How does a binder grip a surface where charged and oily groups sit side by side? This site on a UBP-type domain-containing protein mixes aspartates, glutamates and an arginine with tryptophans and other hydrophobic side chains. Covering the oily parts is favorable, but any charge that loses its water along the way needs a new partner.

The target sequence is: MATCEHVRSLPAQDPAPNTPDGCEECLALGARWVHLRLCLGCGHVGCCDSSPNKHASAHFEKEGHPVARSFEPGEDWRWCFVDELIV

The starting binder is a nanobody: EVQLVESGGGVVQPGRSLRLSCAASGFPISSGGMHWVRQAPGKGLEWIGNIASRGSTHYNPSLKSLVTISRDDSTNTLYLQMNSLRAEDTAIYYCARLSGIGGRNRFDFNYWGKGTLVTVSS

A model of the two together, with the target as the first chain:
Amino acid sequence: MATCEHVRSLPAQDPAPNTPDGCEECLALGARWVHLRLCLGCGHVGCCDSSPNKHASAHFEKEGHPVARSFEPGEDWRWCFVDELIV
Amino acid sequence: EVQLVESGGGVVQPGRSLRLSCAASGFPISSGGMHWVRQAPGKGLEWIGNIASRGSTHYNPSLKSLVTISRDDSTNTLYLQMNSLRAEDTAIYYCARLSGIGGRNRFDFNYWGKGTLVTVSS
């Protein structure tokens, strides 16, 4: 697996998910998502890029937190938005 | 329509170098991460490396000294330079693109080329 500087600068523990049951923005809008992503910079839970609203990517564009992980059961991979690879 | 077409494969002798190309159409190659992946006969997929939209490169640590990824934005082409080729580098080589974070694993790329075969044989 590749690494990048953004992953190496993360805290040892993942942040608590802000909205464990779904995408934060989709829940407020009554919208749907496909898969969930947890921002490892702050705990934002957003919907993936296969989702209509793509809230996880929008969160990166707004807040600049570079790394998210899958928030789907049984998945442990992480994504760096800046370097565009799984870390 | 997004399309990726690899070329440059063939039969090469051990110790030689080879440059593979991936011609992209339907999108600017610099608009997202581009990746190289290979599959040796009877084996699973092996990630080689990427070049990010902003130009940074990352490599599989086991291959880092043997490969270089670059791109030419003016021709919309991705490159893989391979040096000191060995028989174990025999594989089908694919270029692949992620347009976002929608998948479930590290090989769940949105778009794949058809692949180009490299055979390293004396």
């Amino acid at each position: 697996m590749a690494t990048c500087e953004h992953v190496r600068s993360l805290p040892a523990q993942d942040p608590a998910p802000n909205t464990p049951d779904g995408c934060e923005e989709c829940l407020a809008l009554g919208a749907r998502w496909v898969h969930l992503r947890l921002c490892l910079g702050c705990g934002h839970v957003g919907c993936c890029d296969s989702s209509p609203n793509k809230h996880a990517s929008a969160h990166f564009e707004k807040e600049g937190h570079p790394v998210a992980r899958s928030f789907e059961p049984g998945e442990d991979w992480r994504w760096c938005f800046v370097d565009e690879l799984i870390v | 329509e997004v399309q990726l077409v690899e070329s440059g494969g063939g039969v090469v002798q051990p110790g030689r170098s080879l440059r593979l190309s991936c011609a992209a159409s339907g999108f600017p190659i610099s608009s997202g991460g581009m990746h190289w992946v290979r599959q040796a006969p009877g084996k699973g997929l092996e990630w080689i490396g990427n070049i990010a939209s902003r130009g940074s490169t990352h490599y599989n640590p086991s291959l880092k000294s043997l490969v270089t990824i670059s791109r030419d934005d003016s021709t919309n082409t991705l490159y893989l330079q391979m040096n000191s080729l060995r028989a174990e580098d025999t594989a089908i080589y694919y270029c692949a693109r992620l347009s976002g974070i929608g998948g479930r694993n590290r090989f769940d790329f949105n778009y794949w080329g058809k692949g180009t075969l490299v055979t390293v044989s004396s």

All structures and outcomes here come from a computational model, so they are plausible predictions that no experiment has checked. Residues are numbered sequentially along each chain, without an antibody numbering scheme.

At the start, the nanobody's CDR1 and CDR2 loops gather around target V82 to L85, while CDR3 reaches across to target R37, D49, W77 and W79. Every replacement is in the binder. Each design is built on and compared with the template, meaning the best sequence so far.

## Design 1: R106P + N110D

R106P + N110D leaves predicted binding about the same. In CDR3, proline rests against target M1 and I86 just as arginine does, which suggests that this contact needs no positive charge. Binder position 110 makes no lasting contact either way. The starting sequence remains the template.

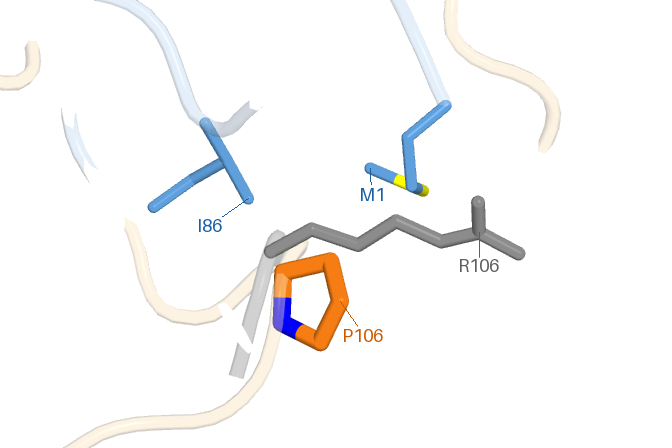
R106P beside target M1 and I86, with the old side chain in gray, the new one in orange and target residues in blue. Dashes in these pictures mark polar contacts in a single prediction; some don't hold up in repeat predictions, and the text doesn't count them.

## Design 2: H58M + N105W

H58M + N105W is predicted to bind worse. In the template, H58 of CDR2 lies against target D83 and L85, while N105 of CDR3 only grazes target W77 and I86. The model cannot place the new binder reliably, so its contacts are unknown and neither replacement can be singled out.

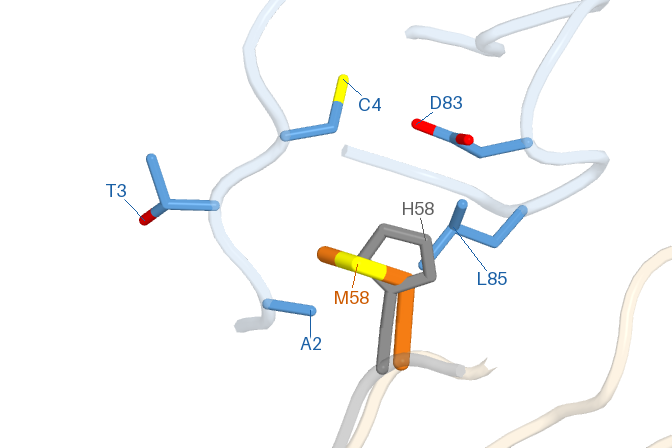
H58M near target A2, T3, C4, D83 and L85.

## Design 3: R54L + Y59I

The CDR2 pair R54L + Y59I ranks lower. Binder R54 normally leans on target V82, and Y59 has no consistent partner. Leucine removes a positive charge near an acidic stretch of the target, and isoleucine might alter the loop's support, but without a dependable structure both explanations are guesses.

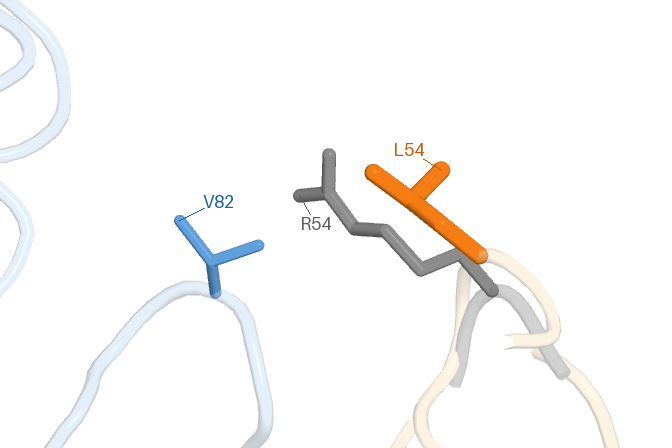
R54L next to target V82.

## Design 4: S53T + R54T

S53T + R54T brings a predicted loss. The template's S53 hydrogen bonds to target E84 through both backbone and side chain. Threonine keeps a hydroxyl, but its extra methyl might crowd that arrangement, or the cost may come from losing binder R54. The modelled complex is too uncertain to say.

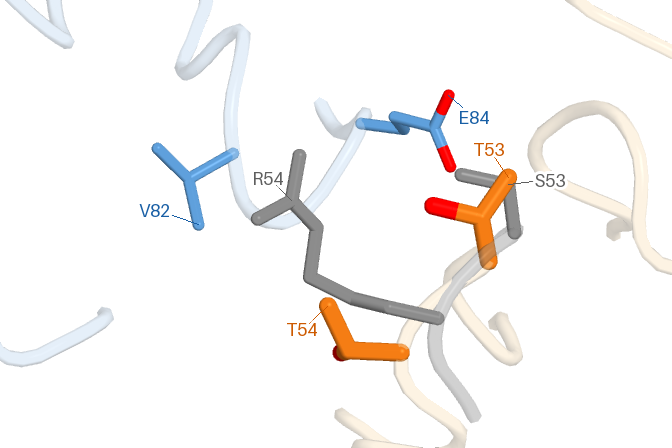
S53T + R54T with target V82 and E84.

## Design 5: N105M

With N105M, the ranking hardly moves. Asparagine brushes target W77 and I86, and methionine brushes only W77. The more hydrophobic side chain apparently finds little to bury here, and it is not kept.

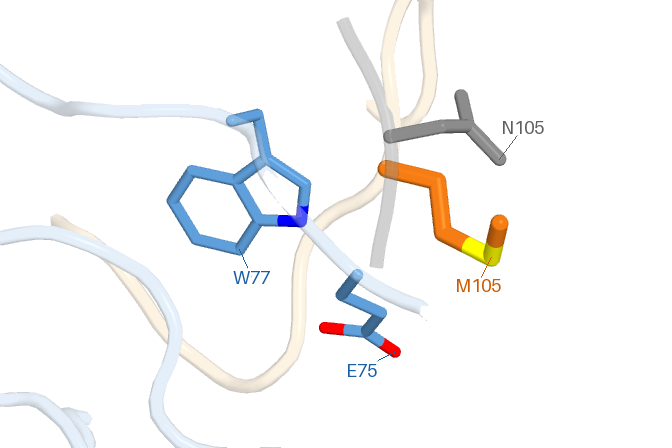
N105M near target E75 and W77.

## Design 6: H58R

H58R underperforms in silico. A positive charge near target D83 sounds attractive, yet histidine's contacts with D83 and L85 give way to a complex with no well-defined arrangement. Together with design 2, this suggests that the compact ring suits the spot better than a long, flexible chain.

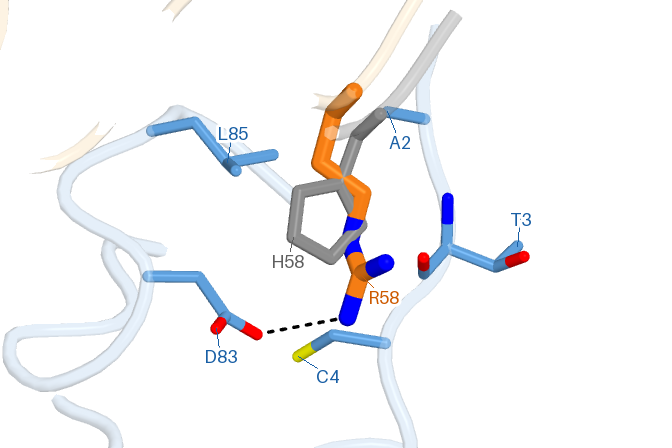
H58R with target D83, L85 and A2 to C4.

## Design 7: L98Y + N105G

L98Y + N105G gives a predicted gain. Tyrosine takes over leucine's contact with target W79, glycine stays at the fringe of target W77 and I86, and binder I101 stops resting on target R37.

An aromatic ring may pair better with tryptophan, and glycine may let CDR3 bend more easily, but the contacts do not show which matters. Both replacements enter the template.

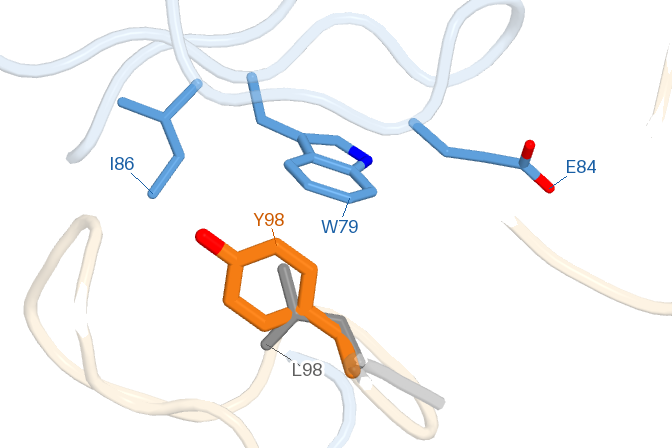
L98Y among target W79, E84 and I86.

## Design 8: G102T + R106H

G102T + R106H ranks about level with the new template. Threonine keeps glycine's backbone hydrogen bond to target S50, loses the one to target H35, and settles against target D49 and S50. Histidine retains arginine's contact with target I86 and adds M1. The extra packing yields no clear advantage, so the template stands.

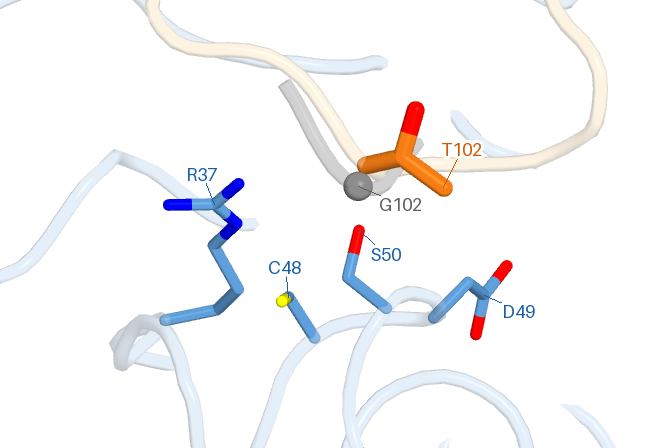
G102T near target R37, C48, D49 and S50.

## Design 9: G33Y + G103R

G33Y + G103R is predicted to bind far more weakly. Both glycines hydrogen bond through their backbones, G33 of CDR1 to target E84 and G103 of CDR3 to target R37. No reliable binding geometry emerges. Large side chains may block these close approaches, and the new arginine could also repel R37.

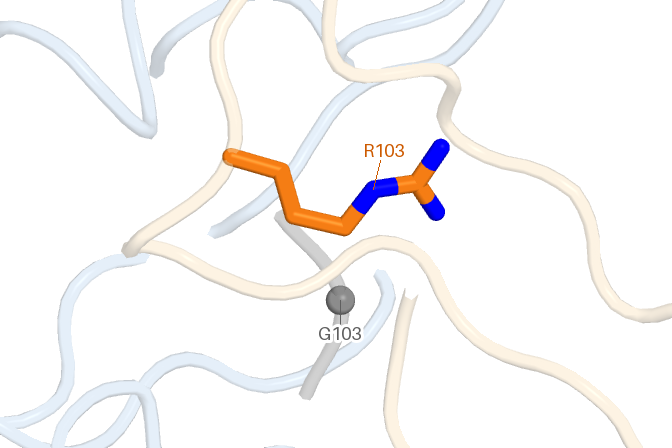
G103R, with the old binder overlaid on the new pose and no target residue close enough to draw.

## Design 10: R104I

R104I ranks lower. The template's arginine lies against target H35, forms a salt bridge with E75 and bonds to W77 through its backbone. Isoleucine merely skims target R37, S50 and W77.

Nearby, binder I101 trades its backbone pairing with target D49 and its packing against both tryptophans for other contacts, including target S57 and E61. A branched, oily residue at 104 seems to shift the loop.

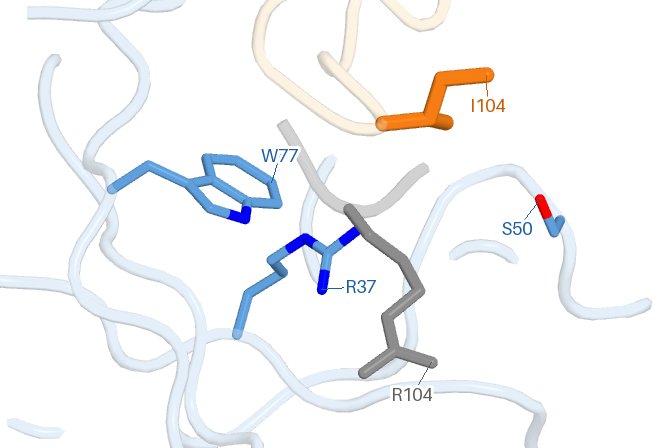
R104I near target R37, S50 and W77, with the old binder overlaid on the new pose.

## Design 11: G33N

G33N alone causes a large predicted loss. Glycine's backbone bonds to target E84, whereas with asparagine the model finds no convincing way to dock. Since even a modest polar side chain is costly, position 33 probably needs glycine's small size or backbone freedom, which would also fit design 9.

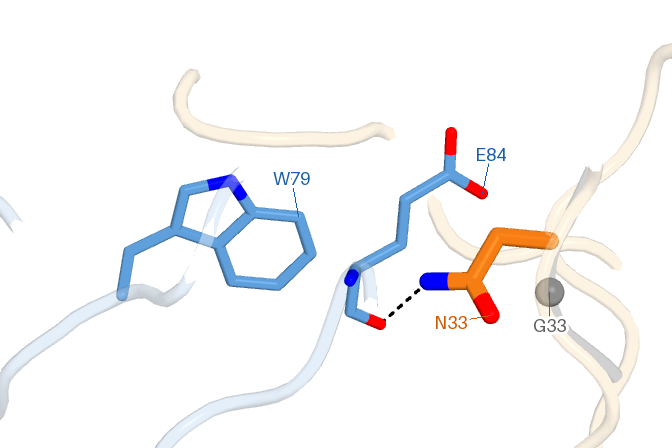
G33N beside target W79 and E84.

## Design 12: H35R + R54E

H35R + R54E underperforms badly in silico. The binder's H35, in CDR1, normally bonds to the backbone of target E84 and touches L85. In this template, R54 contacts target V82 and forms a salt bridge with D83.

Glutamate would turn that attraction into repulsion, and arginine may not fit histidine's space. Either could be responsible, as the new complex is poorly defined.

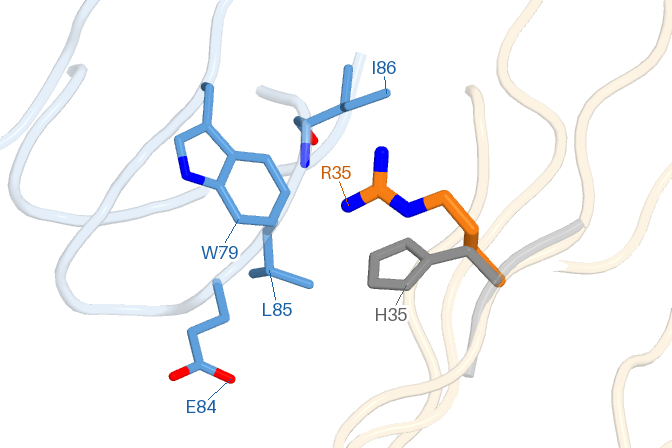
H35R near target W79, E84, L85 and I86, with the old binder overlaid on the new pose.

## Design 13: R104S + G105I

R104S + G105I is predicted to bind much worse. Serine preserves the backbone bond to target W77 but drops arginine's contacts with target H35 and E75, while isoleucine remains as peripheral as glycine.

Hydrogen bonds also vanish elsewhere, from binder G102 to target H35 and S50, and from binder N50 to target E84. The pair may disturb how the binder sits, though their shares cannot be separated.

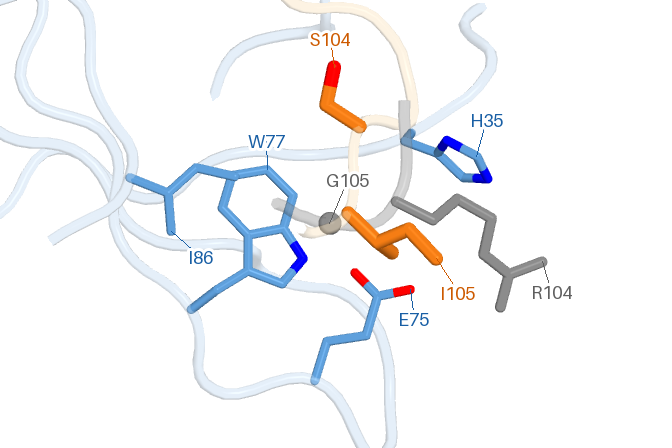
R104S + G105I with target H35, E75, W77 and I86.

## Design 14: G32K + Y98N

For G32K + Y98N, the result is a predicted loss. Lysine in CDR1 scarcely reaches target E84, despite their opposite charges. Asparagine keeps tyrosine's contact with target W79 and adds a hydrogen bond to the E84 backbone.

However, binder H35 loses its own bond to that backbone and its contact with target L85, and binder R54 leaves target V82. The new contacts may come at the expense of better ones.

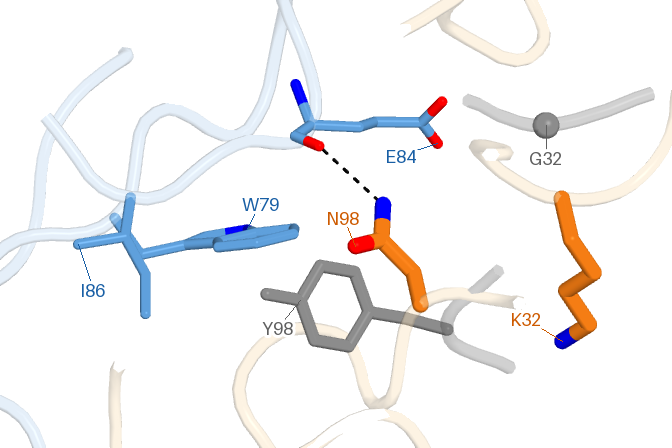
G32K + Y98N with target W79, E84 and I86.

## Design 15: R104N

R104N produces no clear change in predicted binding and is not carried forward. Asparagine only brushes target H35, E75 and W77, all of which arginine engages, and binder G102 loses its bond to target H35. The salt bridge to E75 therefore looks dispensable, so its loss alone is unlikely to explain designs 10 and 13.

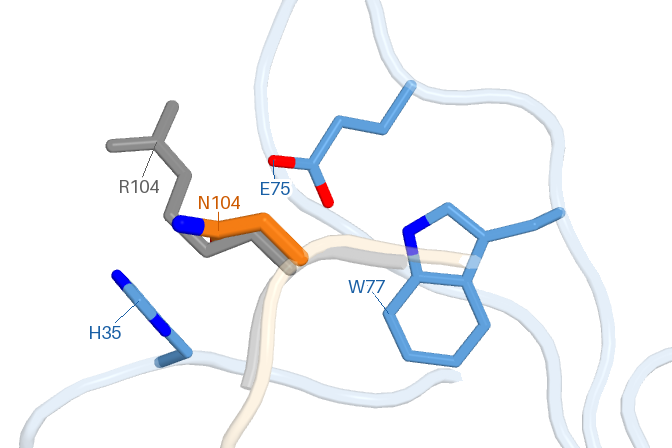
R104N near target H35, E75 and W77.

## Design 16: S99D + R106P

S99D + R106P outperforms the template in silico. Proline keeps arginine's contact with target I86 and adds W77, while binder position 99 has no stable partner before or after. Binder R104 loses its salt bridge with target E75, and binder H58 its contact with target C4.

Proline may stiffen CDR3 usefully, but it also appears in design 1, which shows no gain, so D99 or the altered loop around it may matter. Both replacements join the template.

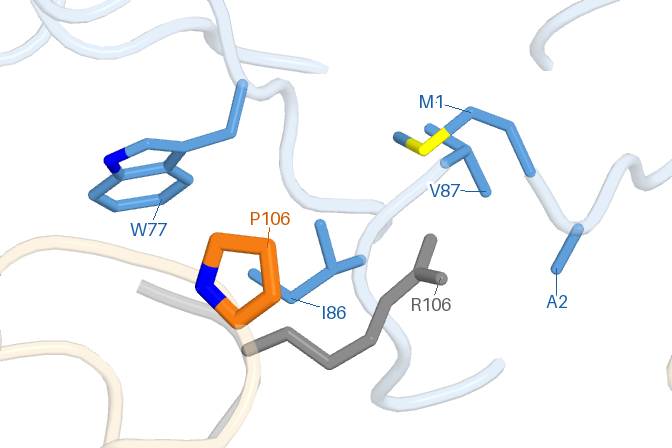
R106P among target M1, A2, W77, I86 and V87.

## Design 17: Y98L + I101F

Y98L + I101F ranks far lower. Phenylalanine retains isoleucine's contacts and adds packing against target R37, A68, R69 and F81. Meanwhile, leucine keeps target W79 but gives up tyrosine's contact with I86, and binder G102 loses its bond to target H35.

The loss could reflect the missing tyrosine, an overly bulky residue at 101, or both. Touching more of the target does not guarantee a better fit.

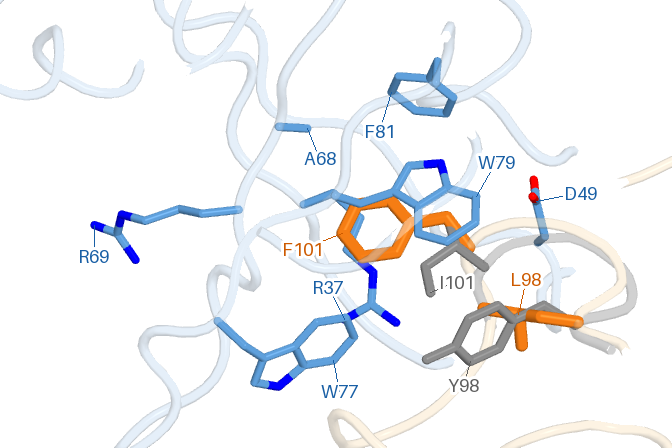
Y98L + I101F with target R37, D49, A68, R69, W77, W79 and F81.

## Design 18: I101D

I101D is predicted to bind much more tightly. Isoleucine lies against target W77 and W79, and only its backbone can hydrogen bond to target R37 and D49. Aspartate still bonds to both through its backbone, but also forms a salt bridge with R37 and a side-chain hydrogen bond to the D49 backbone, in place of the old backbone-to-backbone bond. It nestles against target C48, D49, W79 and F81.

These interactions appear to outweigh both the nearby negative charge of target D49 and the loss of binder G102's bonds to target H35 and S50. Made alone, this replacement earns the credit and is kept.

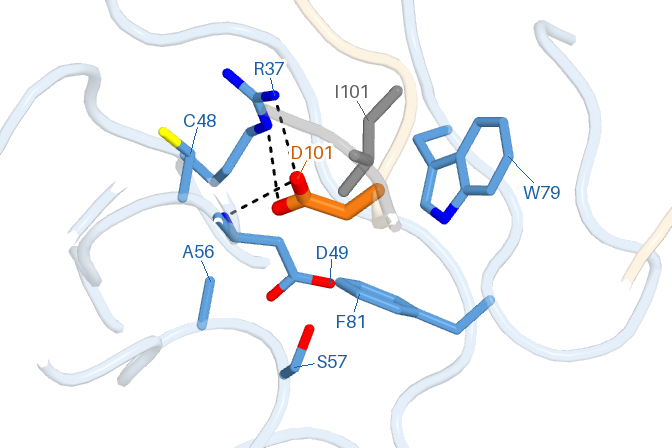
I101D among target R37, C48, D49, A56, S57, W79 and F81.

## The final design

Design 18 is the best overall, carrying L98Y + S99D + I101D + N105G + R106P, all in CDR3. It ranks far higher than the starting nanobody, and its interface is modelled with confidence.

Its sequence is: EVQLVESGGGVVQPGRSLRLSCAASGFPISSGGMHWVRQAPGKGLEWIGNIASRGSTHYNPSLKSLVTISRDDSTNTLYLQMNSLRAEDTAIYYCARYDGDGGRGPFDFNYWGKGTLVTVSS

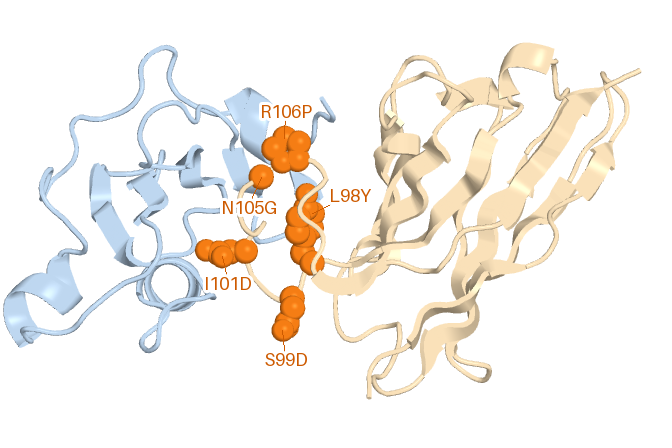
The final complex, with the target in pale blue, the binder in pale orange and side chains that differ from the start as orange spheres.

## What this target wants

Around target V82 to L85, the predictions favor keeping the original CDR1 and CDR2 network. The clearest requirement is glycine at binder position 33. Binder H35, N50, S53 and S56 supply hydrogen bonds to target D83 and E84, R54 adds a complementary charge, and the rings of H58 and framework W47 cover target L85.

In CDR3, the strongest predicted preference is for aspartate at 101, paired with target R37. Tyrosine at 98 and proline at 106 cover the hydrophobic patch of target W77, W79 and I86, though their predicted gains are shared with G105 and D99 respectively. Binder position 104 accepts arginine or asparagine and does not seem to need a salt bridge.

The predictions argue against adding a side chain at 33, putting arginine at 58 or placing isoleucine at 104. On the weaker evidence of paired replacements, they also discourage giving up binder R54 or Y98 and adding bulk at 101 or 103. Overall, they favor rings against the target's oily surfaces and well-placed polar partners for its charges.